# Changing a nanobody against a Microbulbifer HicB-like antitoxin

The target, a HicB-like antitoxin domain-containing protein from Microbulbifer, or possibly one domain of it: MRYPVVVHNIEYAGFGAIAPDLPHCHCHAETLDETLQKMAETIFQRLEDFHAAGESPPPGGDIDALRKNPAYAGGIWAMIDVDHEQPAPNSNS

The starting binder, a nanobody of 115 residues: QLQLVESGGGLVQAGGSMRLSCAASRNVPLDVAGWHRQAPGKQRELVAKISGDTTKYADSVKGRFTISRDNTKNTVYLQMNSLKVEDTAVYYCAAVLEGELRAYWGQGTQVTVSS

Structure prediction before any mutation:
């Protein structure tokens, strides 16, 4: 599953990131690389929350449309691909 | 609007201790909180930062200053020990709210260390 993520360098606070299509899906870290890794983990946890509730998660939105929102101006955009609900953990039994 | 209010500043003798407090005007979650300072004629610099359980300090204050926050949480503290004249500055609280990509700043509190 693929989700757009916006990342900002926040003066004196390191980096912050949000996945706009998922509720409460944000993080902060000291470096861009750490921030993206934490976002992948956070997205995975949000998808787990939908699964535990018996609900389908929202799909990732259109990154080109999201970039037009002034709330995210000046951010760096990335697409994060997260493997969720993989059918078989180890099927070689 | 959120306001950050610093308190606890003032005059202290070198070698002394002082505790700064920063209170948010509303009870809101803070993702990152920290203290910065600006001495006369210098650029504003990070002093200490706390995010979750992770802390970071400027080298010039490491071992002397401790940042903490109250677990019921809209207050951040800076304990300053073994103060030096070089620590004289205006100290600013800064915070990033949960789910936001911008920082809020306090008005600053003067700390003056006399020899």
């Amino acid at each position: 599953m693929r989700y757009p993520v916006v990342v900002h360098n926040i003066e004196y606070a390191g980096f912050g990131a949000i996945a706009p299509d998922l509720p409460h899906c944000h993080c902060h870290a000291e470096t861009l690389d750490e921030t993206l890794q934490k976002m992948a983990e956070t997205i995975f946890q949000r998808l787990e929350d939908f699964h535990a509730a018996g609900e389908s998660p929202p799909p990732g939105g259109d990154i080109d449309a999201l970039r037009k929102n002034p709330a995210y101006a000046g951010g760096i955009w990335a697409m994060i691909d997260v493997d969720h609900e993989q059918p078989a953990p180890n099927s070689n039994s | 609007q959120l306001q950050l209010v610093e308190s606890g500043g003032g005059l202290v003798q070198a070698g002394g201790s002082m505790r700064l407090s920063c209170a948010a005007s509303r009870n809101v979650p803070l993702d990152v909180a920290g203290w910065h300072r600006q001495a006369p004629g210098k650029q504003r610099e990070l002093v200490a930062k706390i995010s979750g359980d992770t802390t970071k300090y400027a080298d010039s204050v490491k071992g002397r200053f401790t940042i903490s926050r109250d677990n019921t949480k809209n207050t951040v503290y800076l304990q300053m020990n073994s103060l030096k004249v070089e620590d004289t500055a205006v100290y600013y609280c800064a915070a990033v709210l949960e789910g936001e990509l911008r920082a809020y700043w306090g008005q600053g509190t003067q700390v003056t260390v006399s020899s």

The site lies mostly on the target's strands, with Tyr12 and Glu30 in loops. The binder's CDR3 loop covers target His8, Ile10 and Gly16 to Ile18, and reaches target His26 and His28. CDR1 meets target Ala13 and His28, CDR2 lysines pair with target Glu30, and framework residues His36 and Trp105 rest against target Tyr12.

All structures and binding outcomes here are computed, and none has been measured. Numbering is sequential along each chain, with no antibody scheme applied. Residues belong to the binder unless assigned to the target. Each variant is made from and compared with the current lead, initially the starting binder.

1. What does p.Gly99His/p.Leu101Thr do to predicted affinity? Gly99 grazes target Ile18 and His26, while Leu101 sits against target His8, Gly16, Ala17 and Ile18. The pair lowers predicted affinity and is dropped. No reliable binding pose emerges. The short, polar threonine may cover leucine's largely nonpolar patch poorly, but the effects of the two changes cannot be separated.

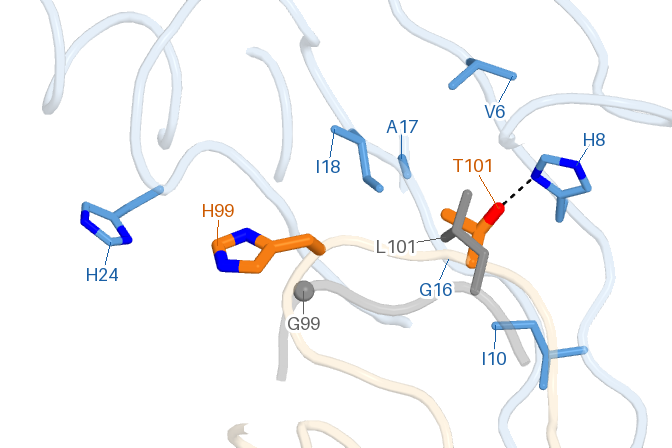
The changes p.Gly99His/p.Leu101Thr, with old side chains gray, new ones orange, and target residues including His8, Gly16, Ala17 and Ile18 blue. Each close-up shows one of several predicted models, with close polar atoms joined by dashes; the text follows the consensus of the predictions, so the two can differ.

2. Should I prioritize p.Ala103Arg, which replaces an alanine in faint contact with target Ile10? No, predicted binding falls, so alanine stays. The complex cannot be modelled with confidence. A long, positively charged side chain may be awkward beside the target's nonpolar isoleucine.

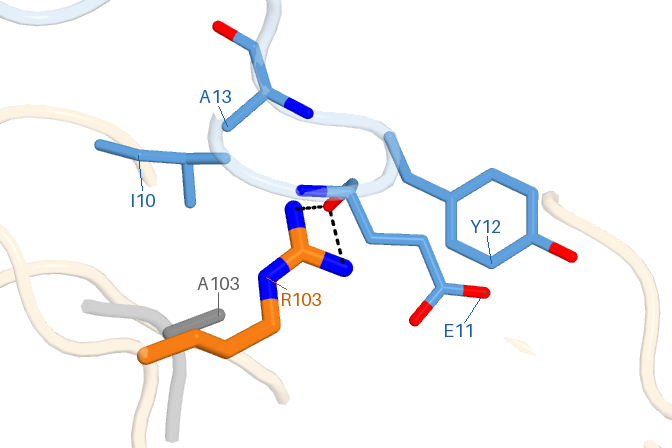
The change p.Ala103Arg with target Ile10, Glu11, Tyr12 and Ala13.

3. Could you tell me whether p.Glu98Arg, at a CDR3 position resting on target His26, improves predicted affinity? No, computed affinity is steady, and the current lead stands. Arginine rests on the same histidine. Since reversing the charge makes little difference, this contact probably owes little to charge.

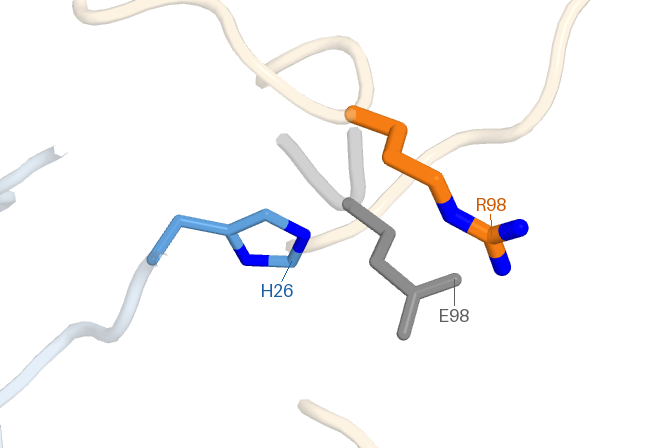
The change p.Glu98Arg beside target His26.

4. Does p.Glu98Asp, which shortens the acid lying against target His26, weaken or strengthen predicted binding? Neither; modelled binding is steady, and the variant is set aside. Aspartate only brushes the histidine, and Lys49 loses its hydrogen bond to the backbone of target Tyr12. Neither contact seems decisive in this setting.

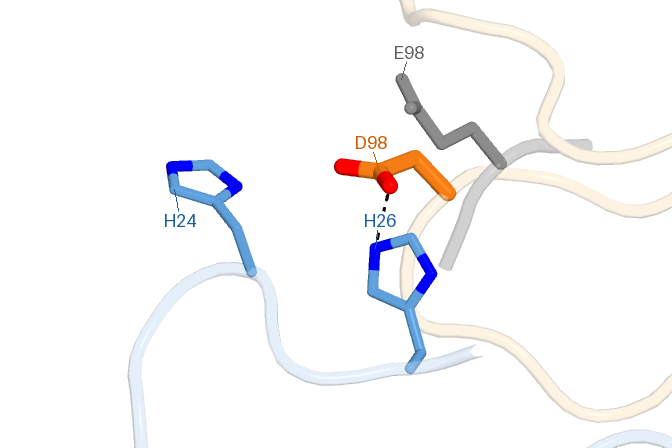
The change p.Glu98Asp with target His24 and His26.

5. What does p.Val96Leu do to predicted affinity? This CDR3 valine nestles against target Ile10 and His28. The change lowers predicted affinity, so valine stays. No dependable pose is found. Both residues are hydrophobic, which suggests a problem of shape: leucine is longer and branches farther from the backbone.

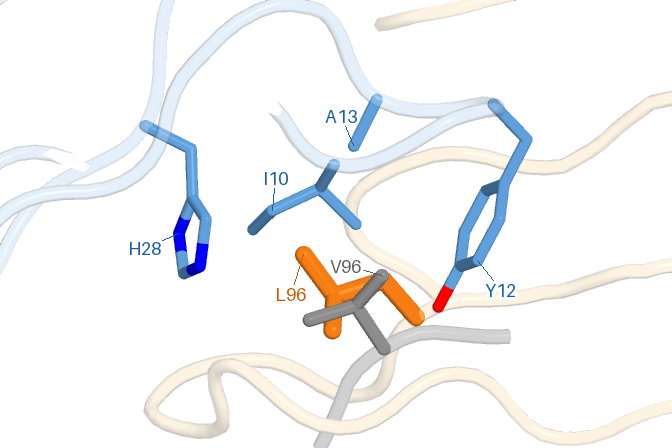
The change p.Val96Leu among target Ile10, Tyr12, Ala13 and His28.

6. Should I prioritize p.Lys56Arg, where the CDR2 lysine forms a salt bridge with target Glu30? There is no particular reason to; predicted binding is unchanged, and lysine stays. Arginine keeps the bridge and adds packing there. Elsewhere, Arg44 meets target Tyr12 and Glu98 hydrogen-bonds to target His26, while Lys49 loses its bond to the target Tyr12 backbone. These shifts may offset one another.

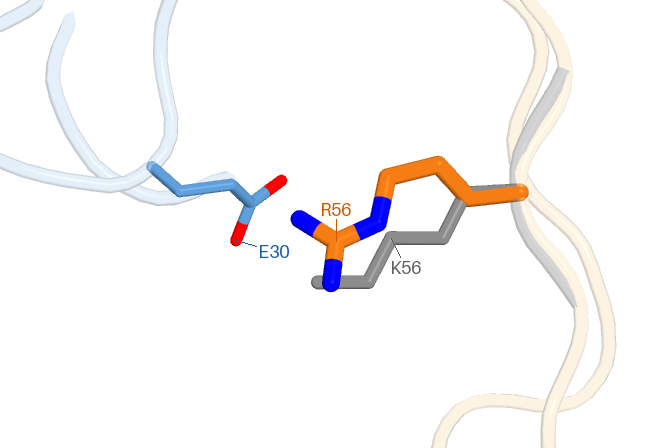
The change p.Lys56Arg near target Glu30, with the old binder overlaid on the new pose.

7. Can you say whether p.Glu98Thr, which removes the charge lying against target His26, improves predicted affinity? No, expected affinity is steady, and the change is not kept. Threonine also leans on the histidine, so a small neutral residue apparently serves as well as glutamate.

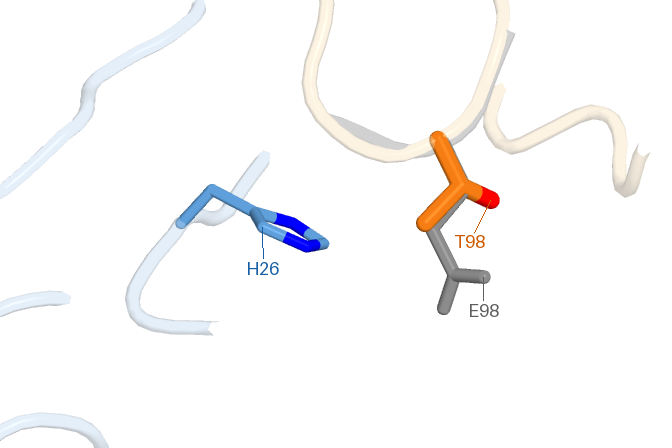
The change p.Glu98Thr beside target His26.

8. Does p.Gly99Thr/p.Leu101Val weaken or strengthen predicted binding? Gly99 skims target Ile18 and His26, and Leu101 covers target His8 and Gly16 to Ile18. The pair weakens predicted binding and is discarded. The binder's placement becomes uncertain. Valine may lack the reach of leucine, threonine may restrict a bend that glycine allows, or both may contribute.

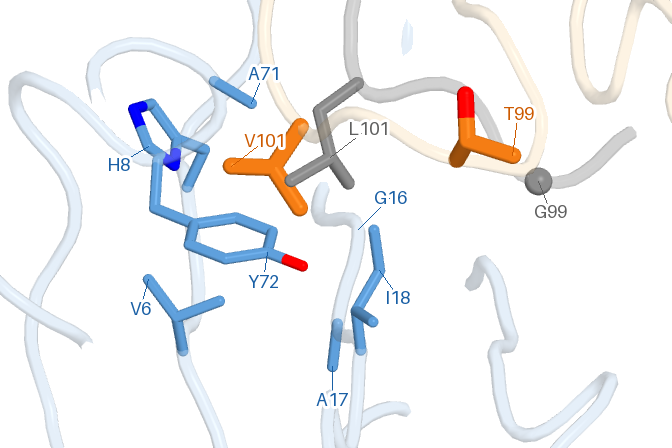
The changes p.Gly99Thr/p.Leu101Val with target residues including Val6, His8, Gly16, Ala17 and Ile18.

9. What does p.Asp31Val do to predicted affinity? This CDR1 aspartate lies against target His28 and hydrogen-bonds to it. The change raises predicted affinity, and the variant becomes the current lead. Valine gives up the hydrogen bond but keeps the packing. A nonpolar group may suit the histidine ring better, because an acid pays a price for shedding water at an interface.

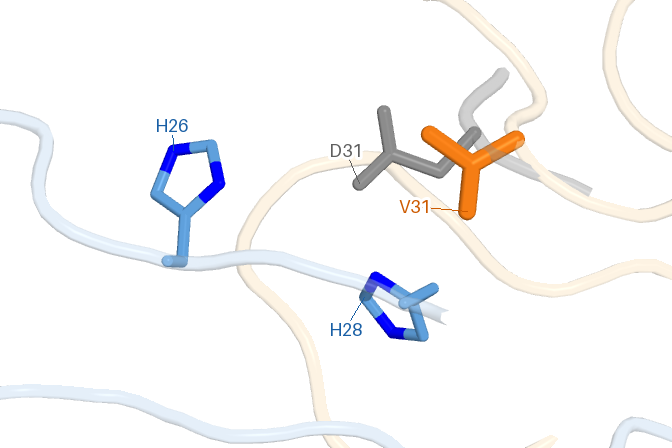
The change p.Asp31Val with target His26 and His28.

10. Should I prioritize p.Leu101Val on its own, at the leucine spanning target His8, Gly16, Ala17 and Ile18? No, predicted binding falls, and leucine stays. The variant has no convincing pose. This single change shows that being hydrophobic is not sufficient here; leucine's length and shape probably matter too.

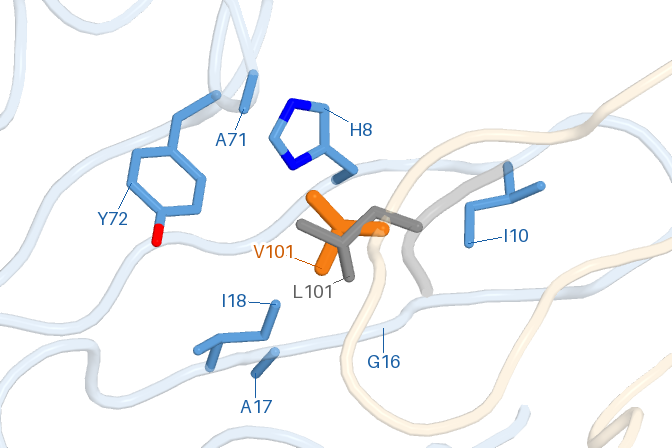
The change p.Leu101Val with target residues including His8, Ile10, Gly16, Ala17 and Ile18.

11. Could you tell me whether p.Ala94Phe/p.Leu101Thr improves predicted affinity? Ala94 in CDR3 has no consistent target contact, while Leu101 occupies the patch around target His8 and Ile18. No, computed affinity drops, and both changes are rejected. No trustworthy pose is available to inspect. Losing leucine is a plausible cause, though the bulky phenylalanine could also crowd the base of the loop.

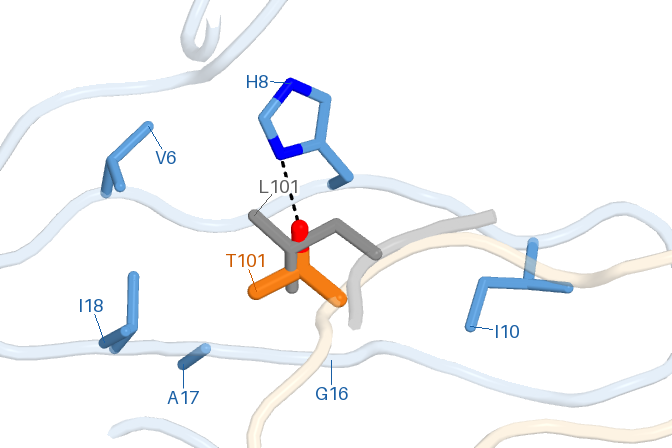
The change p.Leu101Thr with target Val6, His8, Ile10 and Gly16 to Ile18.

12. Does p.Leu97Ile/p.Glu98Asp weaken or strengthen predicted binding? In CDR3, Leu97 just reaches target His28, and Glu98 rests on target His26. The pair strengthens predicted binding and joins Val31 in the current lead. Ile97 has no consistent target contact, while Asp98 hydrogen-bonds to target His26. Aspartate alone makes no difference in variant 4, so Ile97 or the earlier Val31 may help position it. Neither new change can take sole credit.

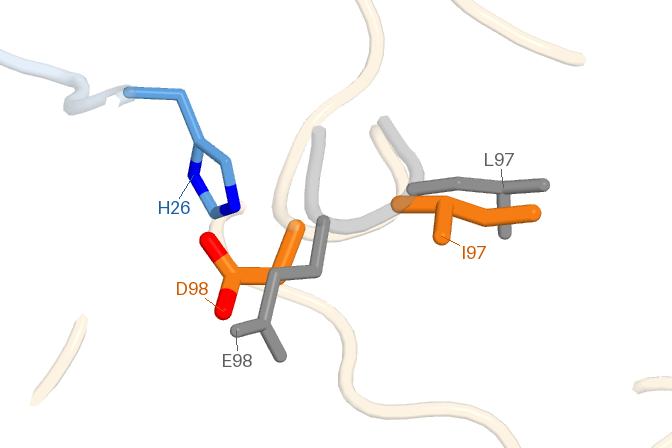
The changes p.Leu97Ile/p.Glu98Asp near target His26.

13. What does p.Ala33Gly, at a CDR1 alanine grazing target Tyr12, do to predicted affinity? Nothing meaningful; modelled affinity holds steady, and alanine stays. Glycine makes no lasting target contact, suggesting that the missing methyl group contributes little.

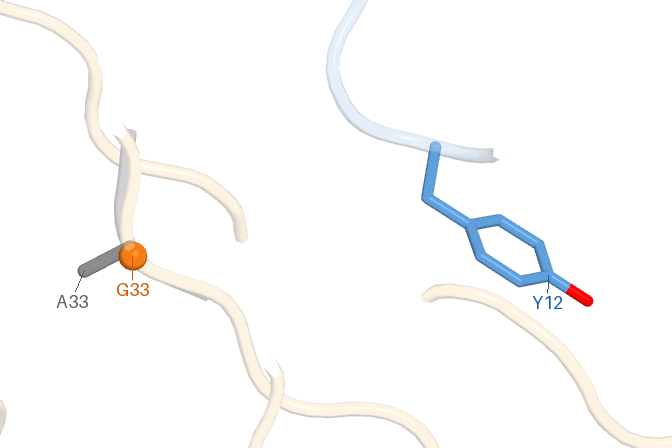
The change p.Ala33Gly near target Tyr12.

14. Should I prioritize p.Leu101Phe/p.Ala103Lys? Leu101 covers target His8 and Gly16 to Ile18, and Ala103 lightly contacts target Ile10, Glu11 and Tyr12. No, predicted binding falls, and the current lead stands. Phe101 keeps leucine's partners and adds target Val6. Lys103 lies along target Ile10 and hydrogen-bonds to the target Glu11 backbone. Target Tyr12 gains contact with Leu46 but loses its packing with Ala94 and its hydrogen bonds to the Ala94 and Ala95 backbone. One or both larger residues may shift CDR3, at a cost the added contacts do not repay.

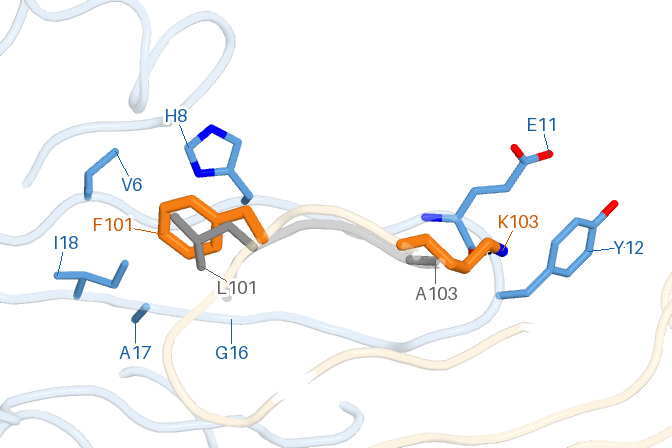
The changes p.Leu101Phe/p.Ala103Lys with target residues including Val6, His8, Glu11, Tyr12 and Ile18.

15. Can you say whether p.Arg102Asn, at a CDR3 position brushing target Ile10, improves predicted affinity? No, expected affinity is steady, so arginine stays. Asparagine makes the same marginal contact, and this side chain probably plays little part in the interface.

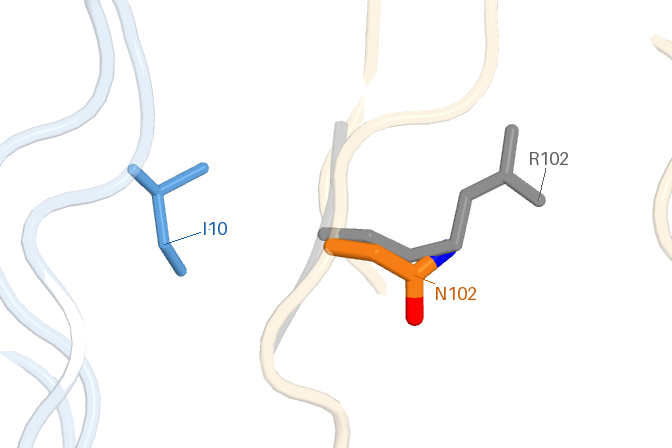
The change p.Arg102Asn near target Ile10.

16. Does p.Ser51Arg, at a CDR2 serine that scarcely reaches target Glu30, weaken or strengthen predicted binding? It strengthens predicted binding and enters the current lead. Arginine forms a salt bridge with target Glu30, presses against target Ala29 and Glu30, and hydrogen-bonds to the backbone of target Ala13 and Ala29. Gly99 also gains a backbone hydrogen bond with target His28. Arginine's length and its charged tip, rich in hydrogen-bond donors, likely let it engage groups beyond serine's reach.

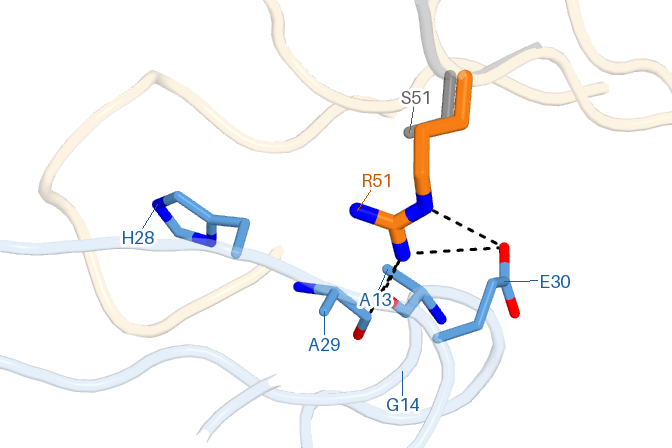
The change p.Ser51Arg with target Ala13, Gly14, His28, Ala29 and Glu30.

17. What does p.Asp53Ser, at a CDR2 position with no regular target contact, do to predicted affinity? Nothing meaningful; computed affinity holds steady, and aspartate stays. Serine also makes no regular contact, so the position is probably too remote for this change to matter.

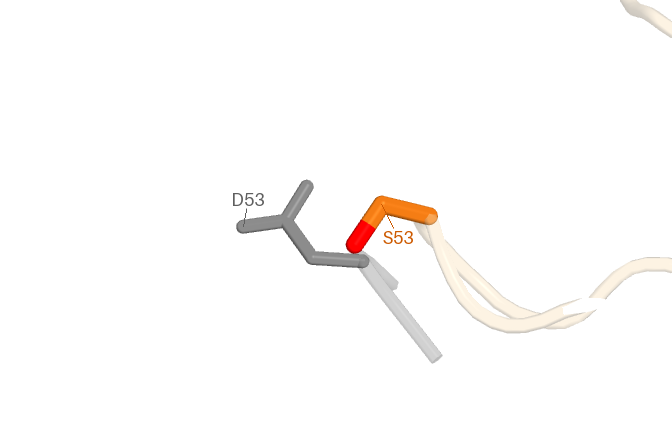
The change p.Asp53Ser, with no target residue close enough to draw.

18. Should I prioritize p.Ala33Gly/p.Ala103Pro? Both alanines skim target Tyr12, and Ala103 also grazes target Ile10. There is no particular reason to; predicted binding is unchanged, and neither change is kept. Gly33 still skims the tyrosine. Pro103 settles against target Ile10 and Tyr12, but Trp105 loses its packing with that tyrosine, so one contact may simply replace another.

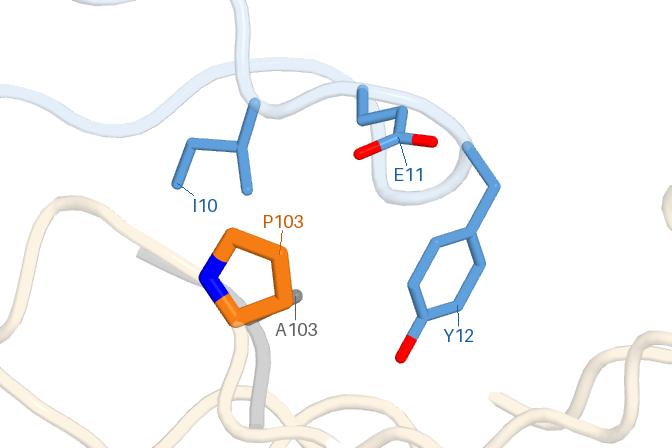
The change p.Ala103Pro with target Ile10, Glu11 and Tyr12.

19. Could you tell me whether p.Arg102Phe/p.Ala103Met improves predicted affinity? Both original residues brush target Ile10, and Ala103 also brushes target Tyr12. No, modelled affinity is steady, and the current lead stands. Phe102 remains peripheral, while Met103 lies against target Ile10, Tyr12 and Ala13. Glu100 gains a backbone hydrogen bond with target His28. However, target Tyr12 loses packing with Lys49 and Ala94, along with its bond to the Ala94 backbone, which may cancel the gains.

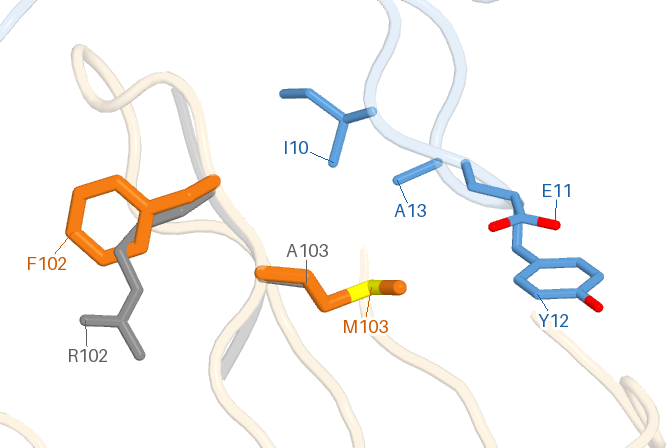
The changes p.Arg102Phe/p.Ala103Met with target Ile10, Glu11, Tyr12 and Ala13.

The best design overall is variant 16, which carries p.Asp31Val/p.Ser51Arg/p.Leu97Ile/p.Glu98Asp. It is predicted to bind far better than the starting binder, although confidence in its modelled interface is moderate.

Its sequence: QLQLVESGGGLVQAGGSMRLSCAASRNVPLVVAGWHRQAPGKQRELVAKIRGDTTKYADSVKGRFTISRDNTKNTVYLQMNSLKVEDTAVYYCAAVIDGELRAYWGQGTQVTVSS

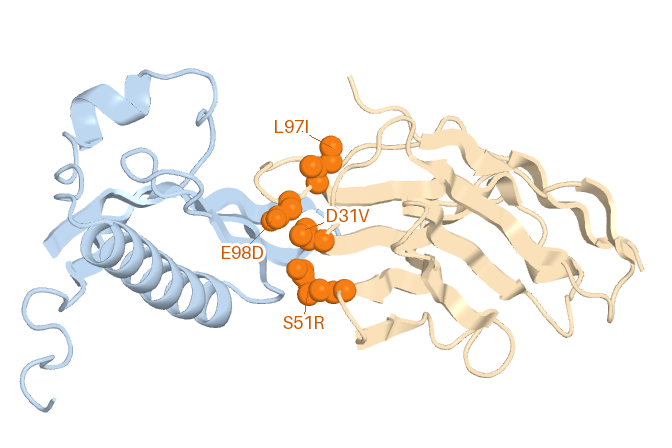
The whole final complex, with the target pale blue, the binder pale orange, and side chains that differ from the start as orange spheres.

For this target, the predictions favor closely fitted hydrophobic residues in CDR3: Leu101 over target His8 and Gly16 to Ile18, and Val96 against target Ile10. At the target's histidines, they favor nonpolar Val31 against His28 and the short acid Asp98, introduced together with Ile97, bonded to His26. Near target Glu30 they favor positive side chains, with Lys49 joined by Arg51, which also reaches the target backbone. In the best design, target Tyr12 is surrounded by Val32, His36, Lys49, Ala94 and Trp105 and bonds to the Ala94 and Ala95 backbone, an arrangement that seems worth preserving.

The predictions argue against even the conservative changes p.Val96Leu and p.Leu101Val, and against a long positive residue at binder position 103. Replacements of Gly99 appear only alongside changes to Leu101, so their own effect is unknown. The changes tried at binder positions 33, 53, 56 and 102 offer no predicted gain, and neither does extra packing from position 103 when it comes with lost contacts around target Tyr12.